# Binding an acidic, partly nonpolar surface on L-threonylcarbamoyladenylate synthase

This site poses a problem of mixed chemistry. Acidic side chains lie beside aromatic and aliphatic ones, with basic residues and exposed backbone nearby. Burying nonpolar surface is generally favorable, but any polar group buried with it needs a partner to replace the water it loses.

The target is L-threonylcarbamoyladenylate synthase from Streptosporangiales, possibly a single domain of it: MSRSYDCADDAKRKDGVADAASCVRRGELVVLPTDTVYGIGTDAFSPSAVASLLNAKGRGRDMPPPVLVGSVRAAQALIDDLGAHGQDLIEEFWPGPLTIVCTATPSLSWDLGDTKGTVAVRMPMDPVALELLKEVGPMAVSSANISGQPAATTAAEAAEQLGDSVAVYLDGGPGSSDATPSTIVDLTYAVPRVLRSGAIPVERLRAVCGTVIGEVKPKPAVAESEQATEEESATADGGDTTAADRAEEPHGGAESERTGKPDGPTSSGNPVE

The starting design is a 77-residue minibinder: SETLREQAEAALDDPDKLLLLKQEMRQHLRNFPENSPEVREFRARIRQFRADRFNGELDRDAFRRFVEEFRRAYGVN

Modelled complex:
């Protein structure tokens, strides 16, 4: 049923990537290595495949997966507005463990879940992942674990949790030993906001962008994405435009949440904390 | 297995391969402080080459020399 490929062997990697690409084109689920944790993924442009991905993880539509891309050009096709700092962040950190959340291109025909018009995008620094992504295009990819369980750092750990729900496992060897996820930055506001602290420390982001608001936790207006320590729960759902009341949220431990001194005849704002 | 020289040739014609090369080179600078002259100069040079490429003005020999100077300075194959 499920097939596994040892991608340390170049011939097996080539066969594995070709098989995984066929599966993705059919809307099936595959497991792939990344530069953070192992991912489970499928075609980002197939709503039924994305629903199967969420179901395999035990997630609802309130936790839309991020999208991985094999090139900056593919990312640019998904993103309507990079904001003032997106180009500079991409130049510094991609390929690598940075996920950016941006306004999505309005004409895209897809359904990642309750994204509220945003998309979380990353170009991973993993040769197996990049080869597959260049073959099939953008993929919706979550961490390769059942929600609430530890992220997989090997293909075997992923298979223990996901079993036959996955058609192909690409084994790229052990990933990050501490399972550190990508850093997620919300670029839908004038000042970038860290939604998740991960492999890239905030001071590196500030070296590129200047002011960056540190990790902002949502207020009790319950976004279940807050529970996701997994890389793929990284949409701007936490930056919901209609419930932008999150601006009043506390910041965990860091007292720098008082950075809201924009001008602001309105706008923005908001509410979110 | 692929050397930085080989990656540089691929990067001349492919902007995504330029990003891959830049990340590989940046890794060799990981122990320098973020505001060090070495990191600042590297970022400035890469930014200039990317801008020149977008404008159709990339000096390919200057790019090759930059990669060779980097290889020599940091003992990279």
């Amino acid at each position: 049923m499920s097939r596994s490929y040892d991608c340390a062997d170049d011939a097996k990697r080539k066969d594995g990537v070709a098989d995984a690409a066929s599966c993705v084109r059919r809307g099936e689920l595959v497991v792939l290595p990344t530069d953070t944790v192992y991912g489970i993924g499928t075609d980002a442009f197939s709503p039924s495949a994305v629903a199967s991905l969420l179901n395999a993880k035990g997630r609802g539509r309130d936790m839309p997966p991020p999208v991985l891309v094999g090139s900056v050009r593919a990312a640019q096709a998904l993103i309507d507005d990079l904001g003032a700092h997106g180009q500079d962040l991409i130049e510094e950190f991609w390929p690598g463990p940075l996920t950016i959340v941006c306004t999505a291109t309005p004409s895209l025909s897809w359904d990642l879940g309750d994204t509220k018009g945003t998309v979380a995008v990353r170009m991973p620094m993993d040769p197996v992942a990049l080869e597959l992504l260049k073959e099939v295009g953008p993929m919706a990819v979550s961490s390769a674990n059942i929600s609430g369980q530890p992220a997989a750092t090997t293909a075997a750990e992923a298979a223990e949790q996901l079993g036959d729900s996955v058609a192909v496992y690409l084994d790229g060897g052990p990933g990050s030993s501490d399972a550190t996820p990508s850093t997620i930055v919300d670029l839908t506001y004038a000042v970038p906001r860290v939604l998740r602290s991960g492999a890239i420390p905030v001071e590196r982001l500030r070296a590129v962008c200047g002011t960056v608001i540190g990790e902002v936790k949502p207020k009790p207006a319950v976004a279940e994405s807050e529970q996701a320590t997994e890389e793929e729960s990284a949409t701007a759902d936490g930056g919901d435009t209609t419930a932008a009341d999150r601006a009043e949220e506390p910041h965990g431990g860091a007292e720098s949440e008082r950075t809201g001194k924009p001008d602001g005849p309105t706008s923005s704002g908001n509410p979110v904390e | 297995s692929e050397t930085l020289r080989e990656q540089a040739e691929a990067a001349l014609d492919d902007p995504d391969k330029l990003l891959l090369l830049k990340q590989e080179m940046r890794q060799h600078l990981r122990n320098f402080p973020e505001n060090s002259p070495e990191v600042r100069e590297f970022r400035a040079r890469i930014r200039q080459f990317r801008a020149d490429r977008f404008n159709g003005e990339l000096d390919r020999d200057a790019f090759r020399r930059f990669v060779e100077e980097f290889r020599r300075a940091y003992g990279v194959n």

Every structure and change in binding described here is computed, and none is measured. Each step makes substitutions in the reference, the best design so far, and is judged against it.

## The binder's loop after helix 3

Problem 1. How does tyrosine in place of Phe54 change affinity for the target?

Solution. It probably leaves it unchanged. Neither ring makes a steady target contact, so the added hydroxyl seems to have little to do. Elsewhere, binder Leu19 shifts its packing from target Val72 to Pro95. The starting design remains the reference.

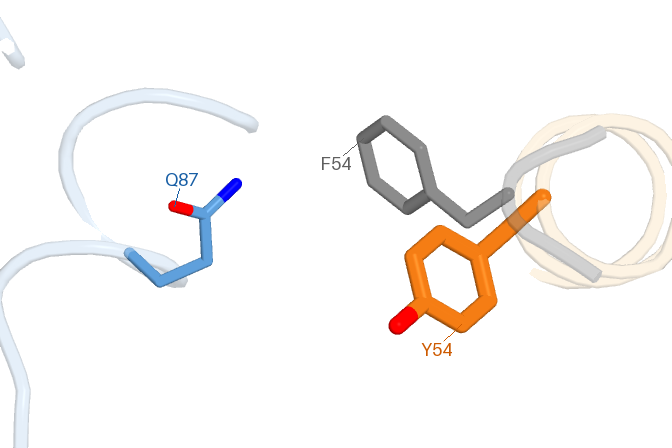
Tyrosine in place of Phe54 is shown with target Gln87, with the old side chain gray, the new one orange and the target blue. The close-ups each come from a single predicted structure, whose polar contacts are dashed; the text follows the consensus of the predictions, so the two can differ.

## Helix 2 and the arginines of helix 3

Problem 2. Do arginine in place of Leu19, histidine in place of Arg26 and glutamate in place of Arg47 weaken or strengthen the binder's grip?

Solution. They are predicted to weaken it, and are set aside. In the reference, Leu19 rests against target Val72, Arg26 forms a salt bridge with target Glu92, and Arg47 pairs with target Asp88 and Glu91. The variant has no reliable pose, though an acid facing two acids is a plausible liability.

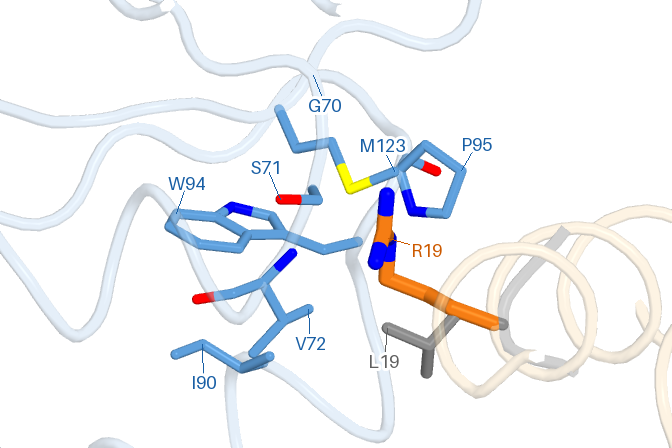
Arginine in place of Leu19 is overlaid on the reference pose near target Val72, Trp94 and Pro95.

Problem 3. Would glutamine in place of Asp16, isoleucine in place of Leu19 and leucine in place of Arg26 strengthen binding?

Solution. No, the modelled grip weakens, and the reference stays. Asp16 normally lies against target Ser71, and leucine cannot reproduce Arg26's salt bridge. With the variant's placement uncertain, no single substitution can be blamed.

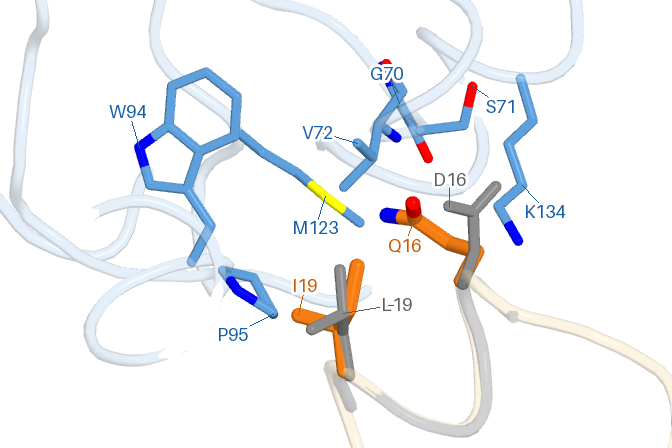
Isoleucine in place of Leu19 and glutamine in place of Asp16 are overlaid on the reference pose near target Ser71, Val72 and Pro95.

Problem 4. Are valine in place of Leu19, lysine in place of Arg26 and glutamine in place of Arg43 harmful or helpful to the complex?

Solution. Harmful, by prediction, so they are dropped. No dependable pose emerges. Valine has less reach than leucine, and both arginines had paired with target Glu92. Lysine keeps the charge but glutamine does not, so packing and charge pairing may both suffer.

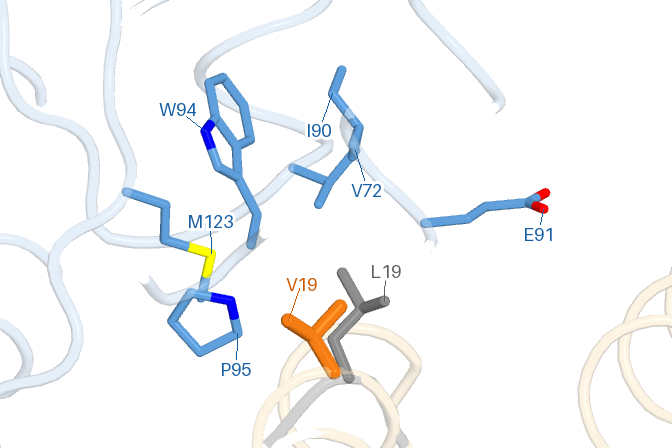
Valine in place of Leu19 is overlaid on the reference pose near target Val72, Trp94 and Pro95.

Problem 5. Is it true that asparagine in place of Asp16 would leave binding unaffected?

Solution. No, binding is expected to drop, and Asp16 stays. Its packing on target Ser71 does not explain this, since asparagine is nearly the same size. The negative charge may matter, but the variant's pose is too uncertain to show how.

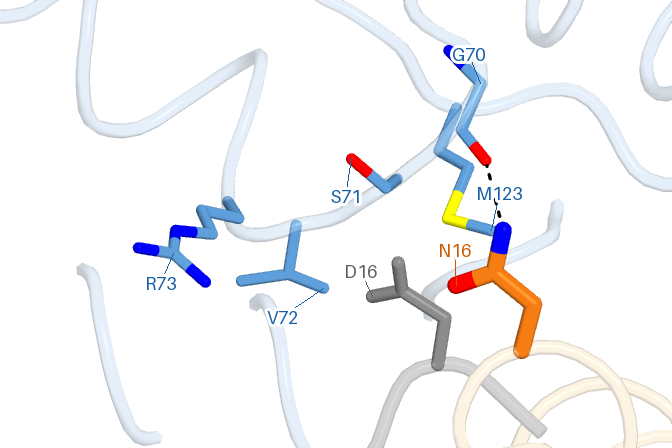
Asparagine in place of Asp16 is shown with target Ser71, Val72 and Arg73.

Problem 6. What's the binding verdict on tyrosine in place of Leu20?

Solution. Favorable: much stronger predicted binding. Leucine touches only target Pro95, whereas tyrosine also reaches Met125 and Leu130. The broad ring probably buries more of this nonpolar patch, outweighing the loss of binder Leu19's contact with target Val72. This design becomes the reference.

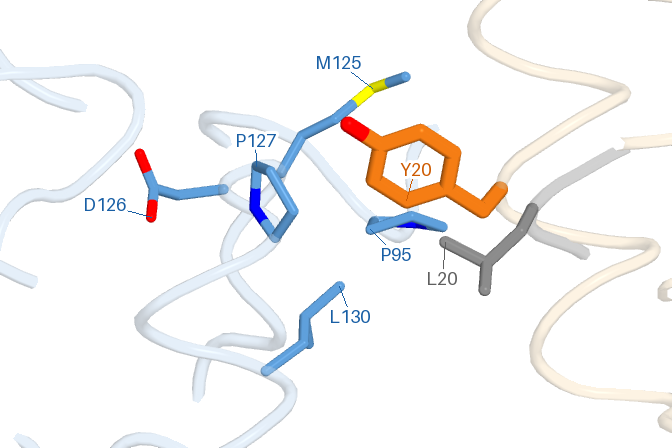
Tyrosine in place of Leu20 is shown with target Pro95, Met125 and Leu130.

## Around the target's Glu92 and Trp94

Problem 7. How do serine in place of Asp16, serine in place of Gln23 and valine in place of Glu24 change affinity?

Solution. They probably lower it sharply, and are not kept. In the new reference, Asp16 also pairs with target Lys134, while Glu24 only grazes target Met125. Gln23 hydrogen-bonds to the backbone of target Phe93 and Pro95 and packs against both, plus Trp94 and Met125. Serine may be too short for that role, though the variant cannot be placed reliably.

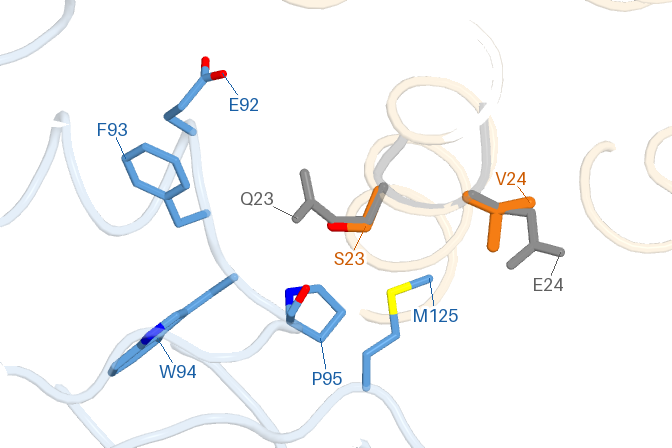
Serine in place of Gln23 and valine in place of Glu24 are overlaid on the reference pose near target Phe93, Pro95 and Met125.

Problem 8. Does histidine in place of Arg43 weaken or strengthen the grip?

Solution. It weakens the computed grip, so Arg43 stays. Arginine forms a salt bridge with target Glu92, which the shorter, mostly neutral histidine scarcely reaches. That pairing seems worth more than relief from the like charge of nearby target Arg204.

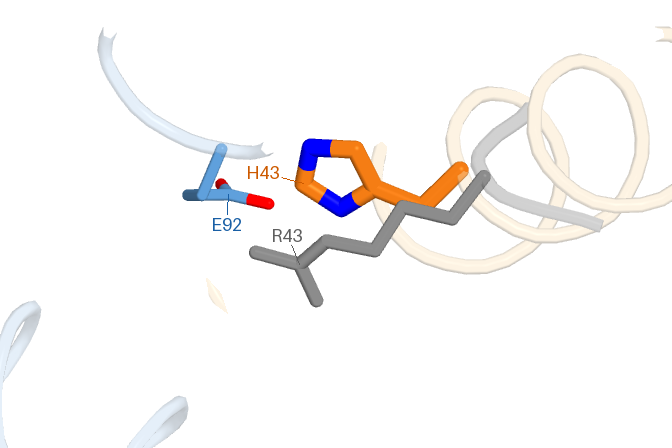
Histidine in place of Arg43 is shown with target Glu92.

Problem 9. Would methionine in place of Lys22, tryptophan in place of Gln23 and tyrosine in place of Arg50 strengthen binding?

Solution. No, predicted binding falls steeply, and the reference holds. Lys22 donates hydrogen bonds to the backbone of target Glu91, Glu92 and Trp94, which methionine cannot do. Arg50's salt bridge with target Glu91 and Gln23's amide are also given up. No trustworthy pose remains to separate these effects.

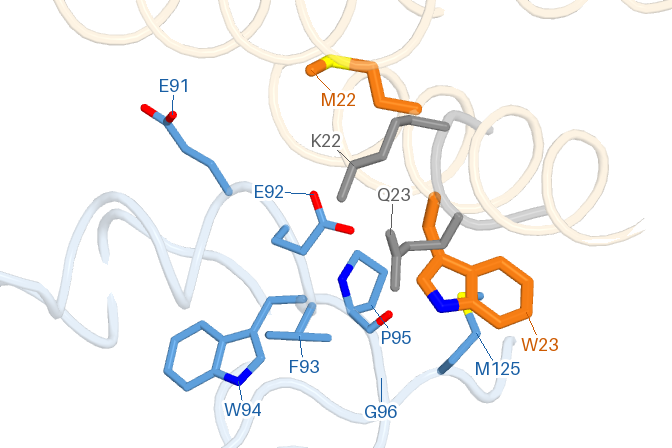
Tryptophan in place of Gln23 and methionine in place of Lys22 are shown with target Glu91, Glu92 and Trp94.

Problem 10. Are phenylalanine in place of Gln23, glycine in place of Glu34 and leucine in place of Arg50 harmful or helpful?

Solution. Very harmful in the model, and discarded. The pose is unresolved, but these residues cannot supply Gln23's hydrogen bonds, Glu34's salt bridge with target Arg204, or Arg50's with target Glu91. Any of these losses could contribute.

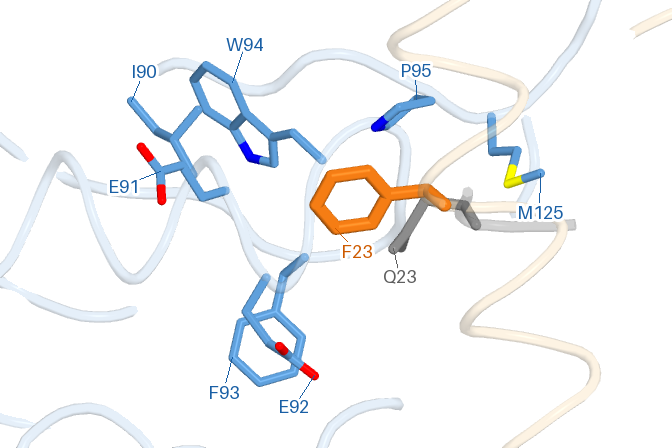
Phenylalanine in place of Gln23 is overlaid on the reference pose near target Phe93, Trp94 and Pro95.

Problem 11. Is it true that aspartate in place of Glu24, lysine in place of Arg26 and aspartate in place of Glu34 would leave binding unaffected?

Solution. No, a large drop is predicted, and the reference stands. Every charge is preserved, so reach or shape may matter, perhaps where Glu34 meets target Arg204. Arg26 here merely sits near that same like-charged residue. Without a credible pose, the contacts leave the size of the loss unexplained.

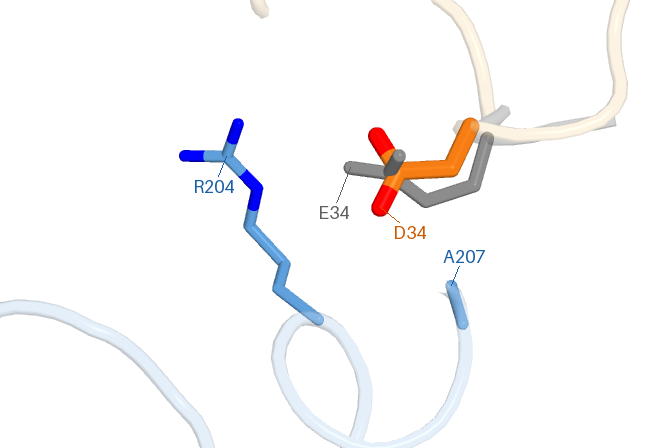
Aspartate in place of Glu34 is overlaid on the reference pose near target Arg204 and Ala207.

Problem 12. What's the verdict on leucine in place of Lys22, phenylalanine in place of Gln23 and glutamate in place of Arg26?

Solution. Unfavorable: far weaker predicted binding, so none is retained. Two side chains that hydrogen-bond to the target's backbone become nonpolar, and an acid is introduced near an acidic surface. Either could hurt, but the variant's position is indeterminate.

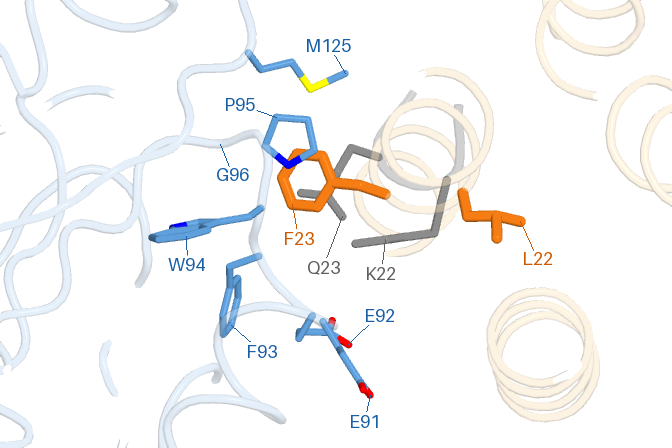
Phenylalanine in place of Gln23 and leucine in place of Lys22 are overlaid on the reference pose near target Glu92, Trp94 and Pro95.

## The target's Met125 and Lys134

Problem 13. How do valine in place of Glu24, alanine in place of Arg30 and aspartate in place of Asn35 change affinity?

Solution. They probably raise it, and all three enter the reference. Valine packs against target Met125, which glutamate only brushed, plausibly a better match for that nonpolar side chain. Binder positions 30 and 35 make no lasting contact before or after, but indirect effects remain possible. Valine's presence here suggests that step 7's loss came mainly from the serines.

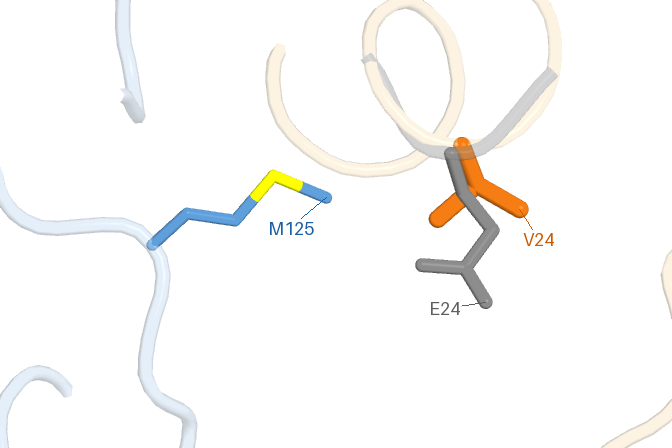
Valine in place of Glu24 is shown with target Met125.

Problem 14. Do glutamate in place of Lys17, glutamate in place of Leu58 and phenylalanine in place of Tyr74 weaken or strengthen the grip?

Solution. They are predicted to strengthen it, and are carried forward. Lys17 had no steady contact, whereas Glu17 forms a salt bridge with target Lys134 as Asp16 loses its own. Binder positions 58 and 74, in helix 4, still lack steady contacts.

Elsewhere, Leu19 gains packing on target Glu91, and Gln23 gains a hydrogen bond to the backbone of target Glu92. Lys22 trades its backbone bonds to those two glutamates for a salt bridge with Glu91. The charge reversal at 17 is a plausible cause of the gain, but is not tested alone.

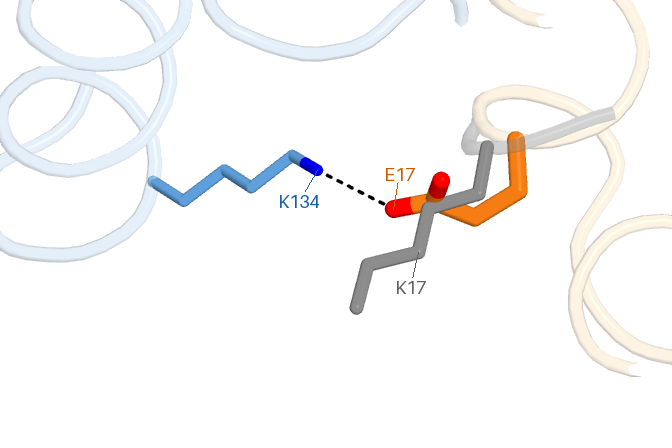
Glutamate in place of Lys17 is shown with target Lys134.

## What this target wants from a binder

The best design combines steps 6, 13 and 14. It has a confidently modelled interface and is predicted to bind far better than the start.

Its sequence is: SETLREQAEAALDDPDELLYLKQVMRQHLANFPEDSPEVREFRARIRQFRADRFNGEEDRDAFRRFVEEFRRAFGVN

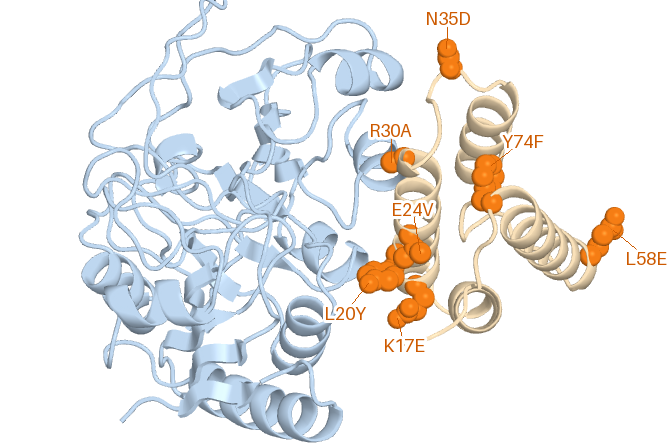
The final complex shows the target in pale blue, the binder in pale orange and the side chains that differ from the start as orange spheres.

The predictions most clearly favor tyrosine at binder position 20, spanning target Pro95, Met125 and Leu130. They also favor keeping Gln23, which in the final model hydrogen-bonds to the backbone of target Glu92 and Trp94 while packing on Phe93, Trp94, Pro95 and Met125. Valine at 24 may help, although its Met125 contact is not among those of the final model.

Around this core, the models prefer complementary charges. Binder Lys22 pairs with target Glu91, Arg26 and Arg47 with Glu92, and Arg50 with Asp88, while Leu19 packs on Glu91. Arginine also beats histidine at binder position 43. At the other end, acids suit positions 16 and 17, with Asp16 against target Ser71 and Val72, and Glu17 paired with target Lys134.

The predictions argue against neutralizing Asp16, stripping positive charge from the face that meets the target's acids, or making positions 22 and 23 nonpolar. Apart from the single substitutions at 16 and 43, these cautions rest on combined changes with uncertain poses.